The starting design is a 63-residue minibinder, modelled against a DUF3109 family protein from Bacteroidota.

Target: MFEIHDILISDDLYERKFLCDLNSCKGACCVEGDSGAPLEEEECSKLEEIFSDVRPYMRPEGIKAVQEQGVFVVDSDNDLVTPLVNNRECAYVYFAKDGGTRCAIESAYKEGKIDWKKPISCELFPVRVTEYPTFTAVNVQFLDICESACSLGKALEIPVYKFLKDPLIKRFGKEWYTEMEKIAGG

Starting binder: MKRITEERLIELMKRVVREIPDEKDIEESIKELFYLYNGDGKDKYKPYGGSAEEIIKKLRALL

Modelled complex:
């Protein structure tokens, strides 16, 4: 692992390369979690503000889940997370005709209805950022889950840290990301 | 380009045991430090005691 500004970084961000199109396996994280997507406090306030603009993109089951639970929930570990439909998939997910999962928040963003793309934890997927009491950890967790779901027609020889440049800059800043690039020699 | 040293890893683990009051948080932090250090997502405690609980016990004996 590496350390940049007291943030501990897995070697996997440099050494793991996408062997497939992650769009083919996005459903694994949105469908198979114990809790919803992690949210910052600012993102919870944002969801309350924009829900009426996201609602038209949501499945009826997701709308019902939000009506019953709220636009966000506090889980058993006291973390802020998105609500789940029947304790399975994220309330904001919908399923495209190609069998792929989509985020209703991101769809509203792409159509210009809102100015916020989706939760930063979802933008960082498959990178997981975890705050521990004495350090912050940056890991790659879901690539192994997606191996069997990879598209055979597409191999991305791009390191994770390059593929996720924009969300890593959003989370940690440009100066921090420049130090990541220096570690890679480049 | 420098990976952290084993000495730095031990320093980070000692800080976890010293500064964190909750036993569950200590165990989770130690597991994550080993996961990050070893890579590949496999449990590699065996060089240091075979489990997070054994490692925590050894670290406490050093403090």
């Amino acid at each position: 692992m590496f350390e940049i500004h007291d943030i501990l970084i897995s070697d996997d961000l440099y050494e793991r390369k996408f062997l497939c199109d992650l769009n083919s396996c996005k459903g694994a994280c949105c469908v198979e979690g114990d809790s919803g997507a992690p949210l910052e406090e600012e993102e919870c306030s944002k969801l309350e503000e924009i829900f009426s603009d996201v609602r038209p993109y949501m499945r009826p089951e997701g709308i019902k889940a939000v009506q019953e639970q709220g636009v966000f929930v506090v889980d058993s570990d006291n973390d802020l997370v998105t609500p789940l439909v029947n304790n399975r998939e994220c309330a904001y997910v919908y399923f495209a005709k190609d069998g792929g999962t989509r985020c209703a928040i991101e769809s509203a963003y792409k159509e210009g209805k809102i100015d916020w793309k989706k939760p930063i934890s979802c933008e960082l997927f498959p990178v997981r950022v975890t705050e521990y009491p004495t350090f912050t950890a940056v890991n790659v967790q879901f690539l192994d889950i997606c191996e069997s779901a990879c598209s055979l027609g597409k191999a991305l020889e791009i390191p994770v840290y390059k593929f996720l440049k924009d969300p890593l800059i959003k989370r940690f800043g440009k100066e921090w990301y420049t130090e990541m690039e220096k570690i890679a020699g480049g | 380009m420098k990976r952290i040293t084993e000495e730095r890893l031990i320093e980070l683990m000692k800080r976890v045991v010293r500064e964190i009051p909750d036993e569950k948080d200590i165990e989770e932090s130690i597991k994550e430090l080993f996961y990050l250090y070893n890579g590949d997502g496999k449990d590699k405690y065996k060089p240091y005691g075979g489990s997070a609980e054994e490692i925590i016990k050894k670290l406490r004996a050093l403090l």

The binder's N-terminal loop lies along the target's first residues, with a backbone hydrogen bond from binder Ile4 to target Met1. Its first two helices cover target Leu8 and the stretch from Tyr132 to Asn139. All structures and binding changes here come from a structure prediction model's assessment of each interface, not from measurement. Every mutation is in the binder.

## Design 1

Problem. Ile4 touches target Met1 and Phe2, and Leu36 touches target Met1, Leu8, Ser10 and Ala137. Are Ile4Met and Leu36Phe predicted to make the binder engage more strongly?

Solution. No, far less strongly, and the model cannot place the binder reliably. Either larger shape may fit poorly around target Met1. The start remains the running best.

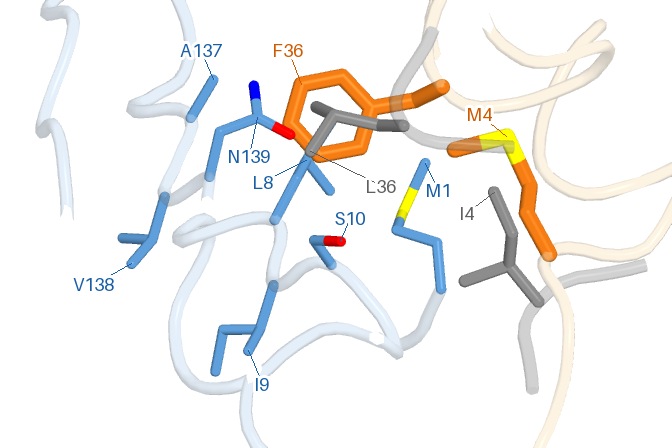
Leu36Phe and Ile4Met near target Met1, Leu8 and Ala137, with old side chains gray, new ones orange and target residues blue. Here and below, any dashes link polar atoms that lie close in one sampled model; the description keeps to bonds found in a majority of the models.

## Design 2

Problem. Ile20 touches target Pro133 and Thr134. Glu32 rests against target Tyr132, Phe135 and Ala137 and hydrogen-bonds to Asn139. Does the Ile20Phe, Glu32Met variant retain less predicted affinity than the running best?

Solution. Yes, less, so it is set aside. Phe20 keeps only target Pro133, while Met32 loses Phe135 and the bond to Asn139. Either change could contribute.

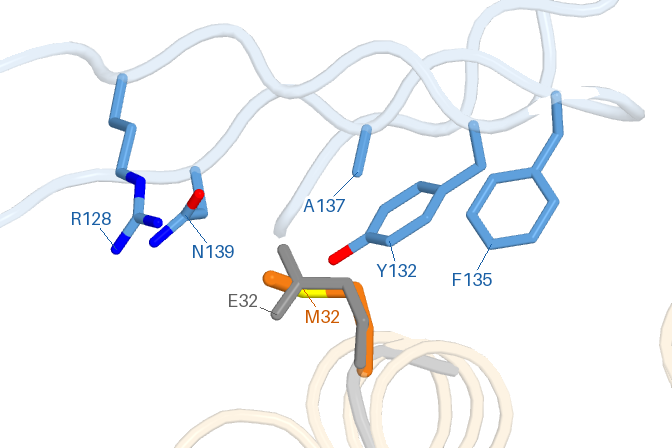
Glu32Met beside target Tyr132, Phe135, Ala137 and Asn139.

## Design 3

Problem. Lys2 grazes target Phe2, Tyr37 touches target Met1, and Ile4 and Leu36 sit as at the start. Would Lys2His, Ile4Val, Leu36Met and Tyr37Phe be predicted to mature affinity?

Solution. Yes, and this becomes the running best. His2 contacts target Phe2 and Ile183, hydrogen-bonds to Glu179 and pairs backbones with Glu3. Val4 adds target Glu3, flexible Met36 reaches Ile9 and Asn139, and Phe37 stays against Met1. Binder Arg15 gains a salt bridge to target Asp6. Closer strand pairing and fuller packing may both help, but no mutation is isolated.

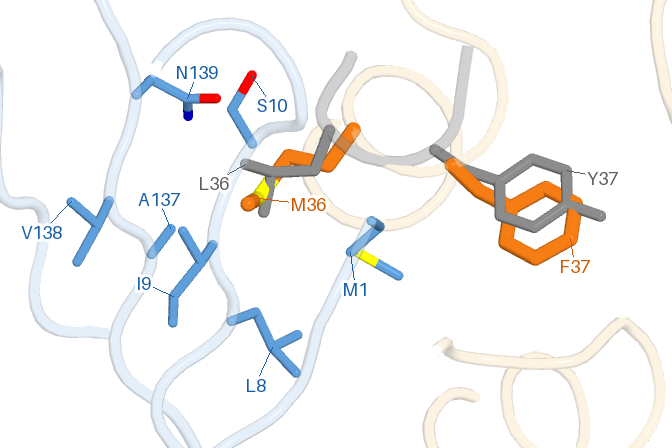
Leu36Met and Tyr37Phe near target Met1, Leu8, Ile9 and Asn139.

## Design 4

Problem. Arg3 forms a salt bridge with target Asp11, Val4 lies along target Met1 to Glu3, Glu28 brushes target Tyr132, and Phe37 covers target Met1. Would you keep Arg3Leu, Val4Leu, Glu28Gln and Phe37Leu?

Solution. Drop them; predicted binding suffers badly, with no dependable placement. Leucine cannot form the salt bridge, one plausible cause among several.

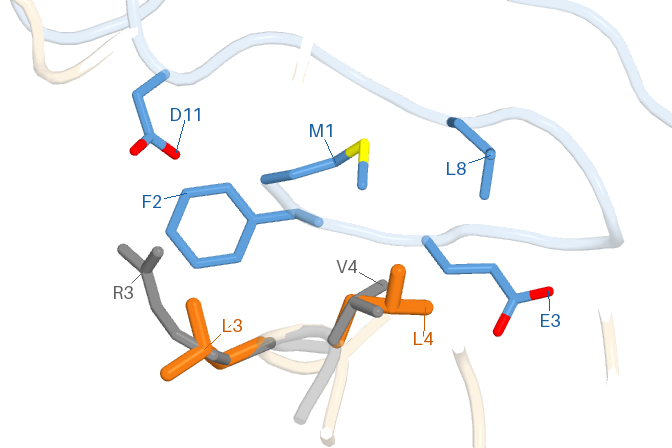
Val4Leu and Arg3Leu near target Met1, Phe2, Glu3 and Asp11.

## Design 5

Problem. Phe34, in helix 2, and Ser51, in a loop, make no steady target contact. What do Phe34Leu and Ser51Thr do to the modelled strength of the complex?

Solution. They strengthen it, giving a new running best. Neither new residue holds on to the target, so the contacts do not explain the gain.

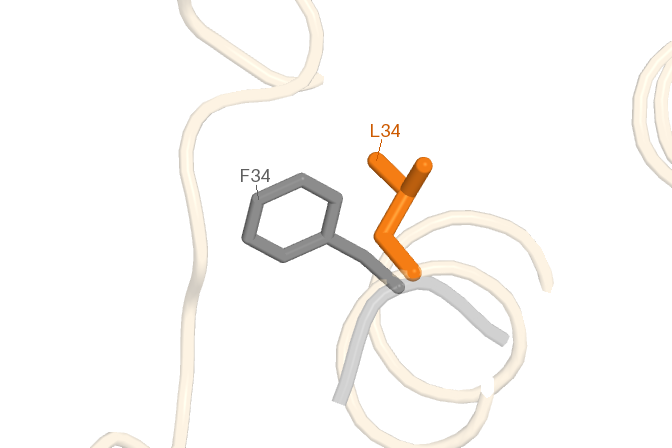
Phe34Leu, with no target residue close enough to draw.

## Design 6

Problem. Ile20 touches target Pro133 and Thr134, while binder loop residues Met1, Lys44 and Gly50 have no lasting contacts. Classify predicted binding after Met1Gln, Ile20Val, Lys44Asn and Gly50Ala as increased, decreased or unchanged.

Solution. Increased, and all four join the running best. Val20 touches only target Pro133, which binder Asp25 now also contacts. A small side chain may let this loop settle closer, though the other mutations could matter too.

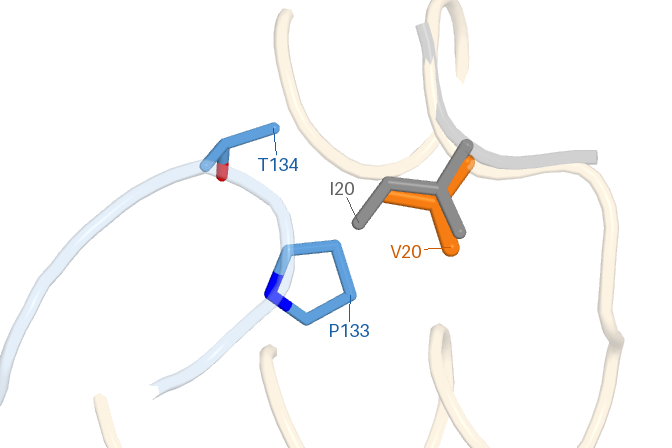
Ile20Val beside target Pro133 and Thr134.

## Design 7

Problem. Neither Asp40, in a loop, nor Ala61, in helix 3, steadily touches the target. Are Asp40Ser and Ala61Glu predicted to make the binder engage more strongly?

Solution. No, less strongly, and they are discarded. Ser40 only skims target Asp12 and Glu61 stays clear, leaving the loss unexplained.

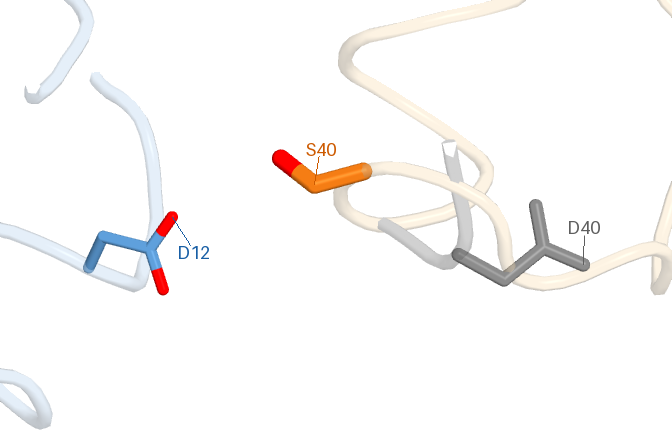
Asp40Ser near target Asp12.

## Design 8

Problem. Arg3 pairs with target Asp11, Val16 grazes target Thr134 and Phe135, Leu33 rests on target Phe135, and Phe37 covers target Met1. Does the Arg3Asn, Val16Glu, Leu33Ala, Phe37Tyr variant retain less predicted affinity?

Solution. Yes, far less, and its position is uncertain, so it is dropped. Losing the salt bridge or the nonpolar cover around target Phe135 could be responsible. Tyr37 is a weaker suspect, since the start has it.

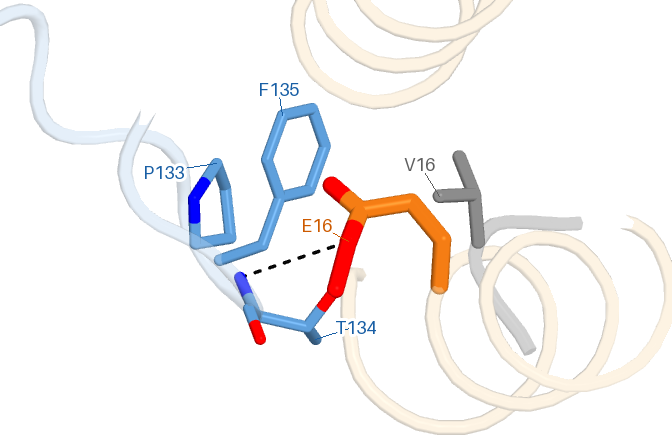
Val16Glu near target Pro133, Thr134 and Phe135.

## Design 9

Problem. Loop residues Asp40 and Asp43 lack steady target contacts. Would Asp40Ser and Asp43Glu be predicted to mature affinity?

Solution. No, predicted affinity stays about flat, and the running best stands. Ser40 brushes target Ser10, Asp12 and Asn139, while Glu43 remains away. This hints that Ala61Glu causes the loss in design 7, although it is never tested alone.

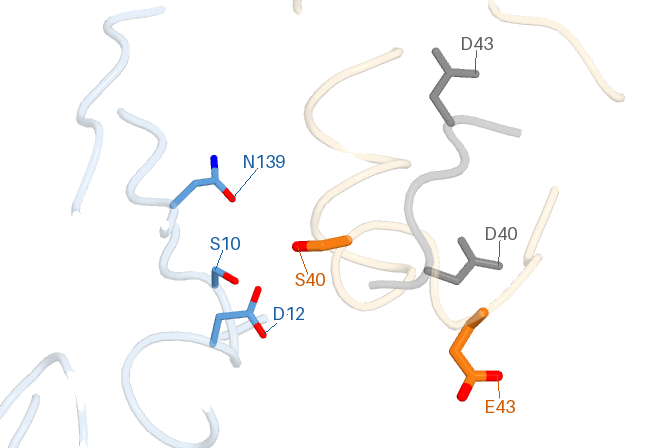
Asp40Ser and Asp43Glu with target Ser10, Asp12 and Asn139, the old binder laid onto the new pose.

## Design 10

Problem. His2 hydrogen-bonds to target Glu179, Asp25 touches target Pro133, Glu32 hydrogen-bonds to target Tyr132 and Asn139, and Ala50 has no steady contact. Would you keep His2Asn, Asp25Ile, Glu32Ala and Ala50Gly?

Solution. Either way; predicted binding hardly shifts, and the running best stays. Asn2 retains target Phe2, Ile183 and the backbone pairing, trading Glu179 for another bond to the backbone of Glu3. Ile25 keeps target Pro133, and Ala32 touches only Tyr132. Glu32's hydrogen bonds seem dispensable, unless the other mutations compensate.

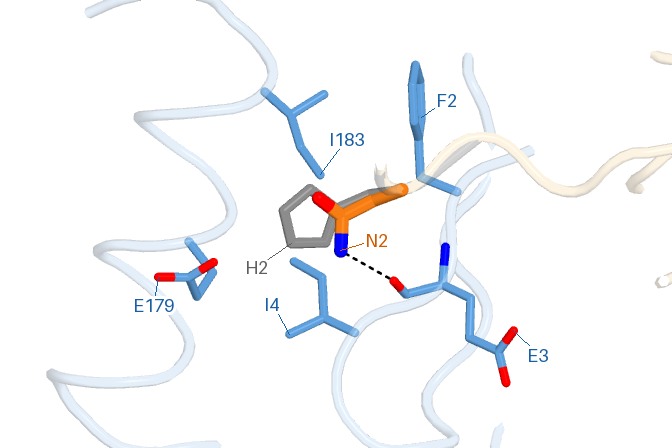
His2Asn near target Phe2, Glu3, Glu179 and Ile183.

## Design 11

Problem. Glu19 and Tyr35 lightly touch target Thr134 and Asn139 respectively, while Leu33 rests on target Phe135 and Phe37 on target Met1. What do Glu19Leu, Leu33Ile, Tyr35Leu and Phe37Leu do to the complex's modelled strength?

Solution. They weaken it greatly and are discarded. Ile33 and Leu37 both touch target Met1, Leu19 loses contact, and Leu35 stays marginal. Binder Arg15 loses target Asp6 and Thr134, suggesting that the altered packing shifts the helices.

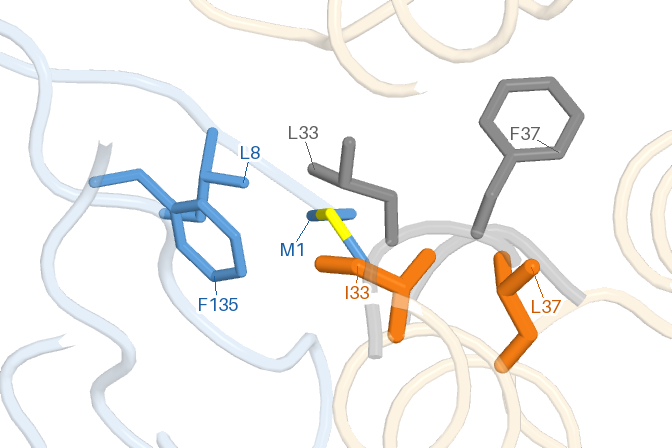
Leu33Ile and Phe37Leu near target Met1, Leu8 and Phe135.

## Design 12

Problem. Leu33 and Phe37, a helical turn apart, meet target Phe135 and Met1 respectively. Classify predicted binding after Leu33Asn and Phe37Val as increased, decreased or unchanged.

Solution. Sharply decreased, with no trustworthy arrangement, so neither is kept. Polar asparagine and short valine probably cover this hydrophobic patch poorly.

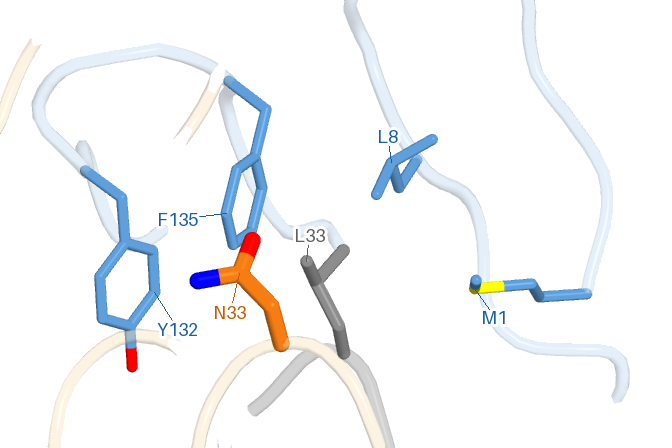
Leu33Asn near target Met1, Leu8 and Phe135, the variant laid onto the earlier design's pose.

## Design 13

Problem. Val4 and Phe37 touch target Met1, Tyr35 skims target Asn139, and Met36 spans target Met1, Leu8 to Ser10, Ala137 and Asn139. Are Val4Leu, Tyr35Trp, Met36Leu and Phe37Arg predicted to make the binder engage more strongly?

Solution. No, far less strongly, and they are dropped. Leu4 adds target Leu8 and Trp35 reaches Arg128, but Leu36 loses Ile9 and Ala137, and Arg37 scarcely meets Met1. Since the start has Leu36, putting a charge in place of the aromatic ring is a likelier cause.

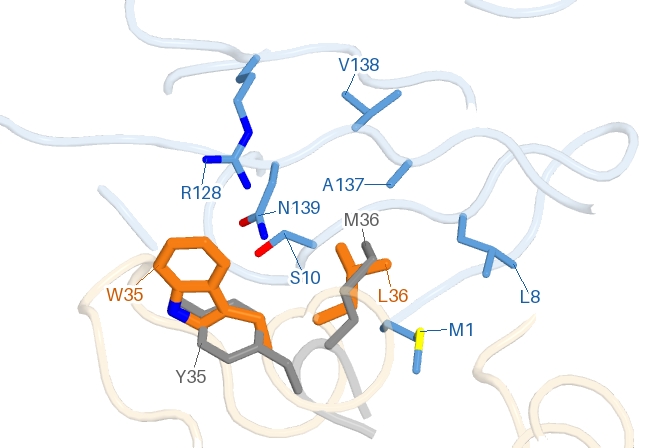
Met36Leu and Tyr35Trp near target Met1, Leu8, Arg128 and Asn139.

## Design 14

Problem. Arg15 pairs with target Asp6 and touches Thr134. Val16 and Leu33 border target Phe135, and Glu28 grazes target Tyr132. Does the Arg15Lys, Val16Tyr, Glu28Met, Leu33Ile variant retain less predicted affinity?

Solution. Yes, far less, so it is rejected. Lys15 loses steady contact despite keeping the charge, perhaps lacking arginine's reach. Tyr16 lies against target Thr134 and Phe135, Ile33 moves to Met1 and Leu8, and Met28 stays peripheral. Bulky tyrosine may be displacing its neighbours.

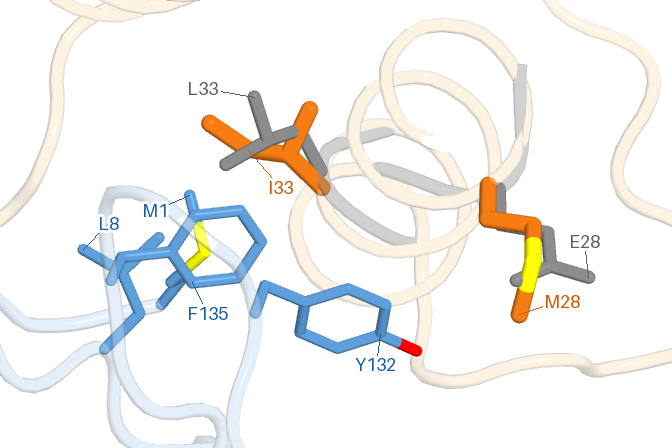
Leu33Ile and Glu28Met near target Met1, Leu8, Tyr132 and Phe135.

## Design 15

Problem. Arg3 touches target Phe2 and pairs with Asp11, while Leu9 brushes target Met1. Would Arg3Glu and Leu9Phe be predicted to mature affinity?

Solution. No, they erode predicted affinity severely and are set aside. Phe9 presses on target Met1 and Glu3 keeps target Phe2, but the salt bridge is gone, as is binder Arg15's bridge to target Asp6. Repulsion from target Asp11 is plausible, though phenylalanine's bulk may contribute.

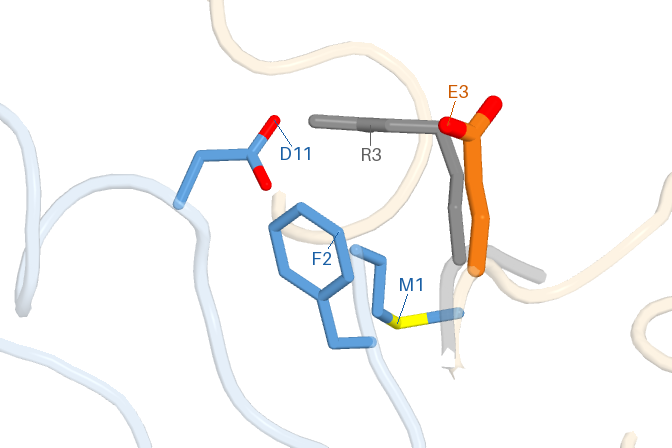
Arg3Glu near target Met1, Phe2 and Asp11.

## Design 16

Problem. His2 contacts target Phe2, Glu179 and Ile183. Arg3 and Arg8 pair with target Asp11 and Glu3 respectively, and Leu12 touches target Leu8. Would you keep His2Arg, Arg3Glu, Arg8Asp and Leu12Lys?

Solution. Drop them; predicted binding suffers heavily. Arg2 keeps only its backbone bond, and both original salt bridges vanish. Lys12 picks up target Glu3 and Phe135, apparently too little to offset placing acids against an acidic surface.

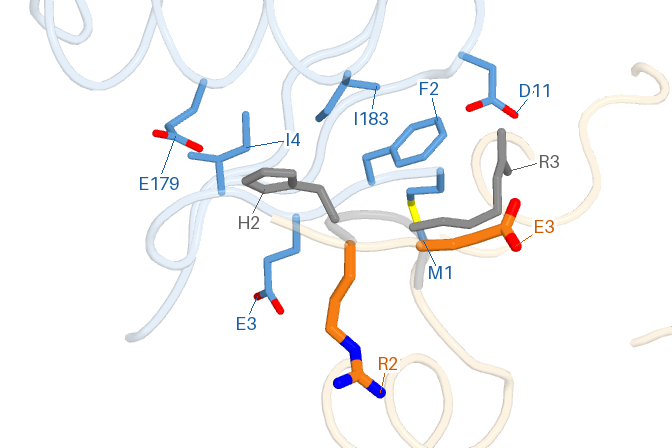
His2Arg and Arg3Glu near target Phe2, Glu3, Asp11 and Glu179.

## Design 17

Problem. Arg3 and Val4 hold the target's N-terminal region, Asp25 touches target Pro133, and Glu32 bonds to target Tyr132 and Asn139. What do Arg3Tyr, Val4Ser, Asp25Val and Glu32Leu do to the complex's modelled strength?

Solution. They weaken it greatly, leaving no credible placement, and are discarded. Design 10 tolerates changes at 25 and 32, so suspicion falls more on the lost charge at 3 and reduced packing at 4.

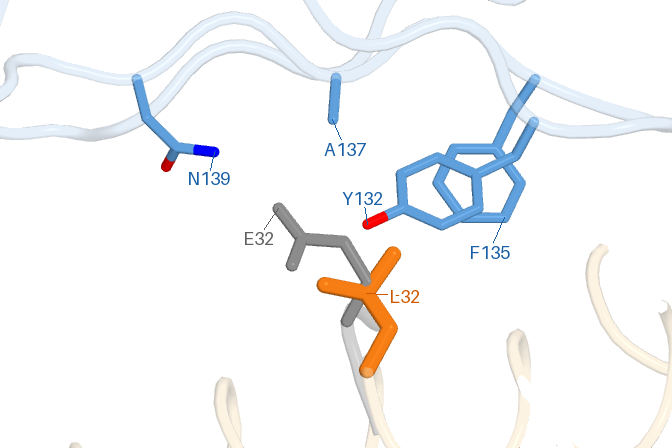
Glu32Leu near target Tyr132, Phe135 and Asn139, the variant laid onto the earlier design's pose.

## What the target wants

The overall best is design 6, which also carries the mutations of designs 3 and 5. Its predicted binding is far better than the start's, and its interface is modelled with confidence.

Final binder: QHRVTEERLIELMKRVVREVPDEKDIEESIKELLYMFNGDGKDNYKPYGATAEEIIKKLRALL

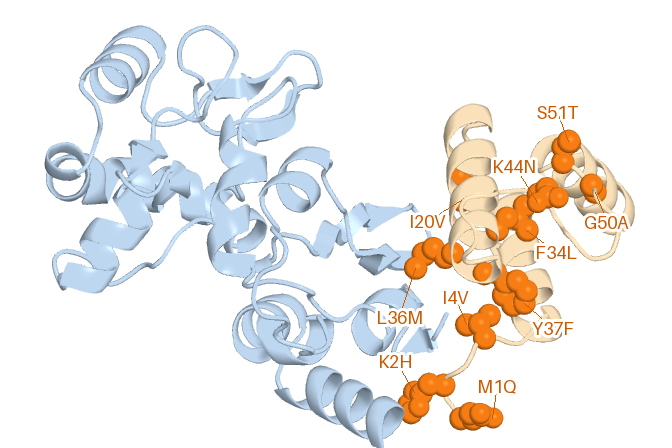
The whole final complex, target pale blue and binder pale orange, with side chains that differ from the start as orange spheres.

Since mutations always come in groups, each preference is an inference. The predictions favor an N-terminal loop paired with the target's first residues, with histidine or asparagine at binder position 2 and a compact, branched valine at 4. They favor arginines at 3, 8 and 15, facing target Asp11, Glu3 and Asp6. Every design that replaces Arg3 fares far worse.

Against the hydrophobic patch of target Met1, Leu8, Phe135 and Ala137, they favor leucine at binder positions 12 and 33, flexible methionine at 36 and an aromatic ring at 37. Small valines suit 16 and 20, while 25 and 32 appear more forgiving. The predictions argue against acids at 3 and 8, bulky rings at 16, 20 and 36, and short or polar replacements for Leu33 and Phe37.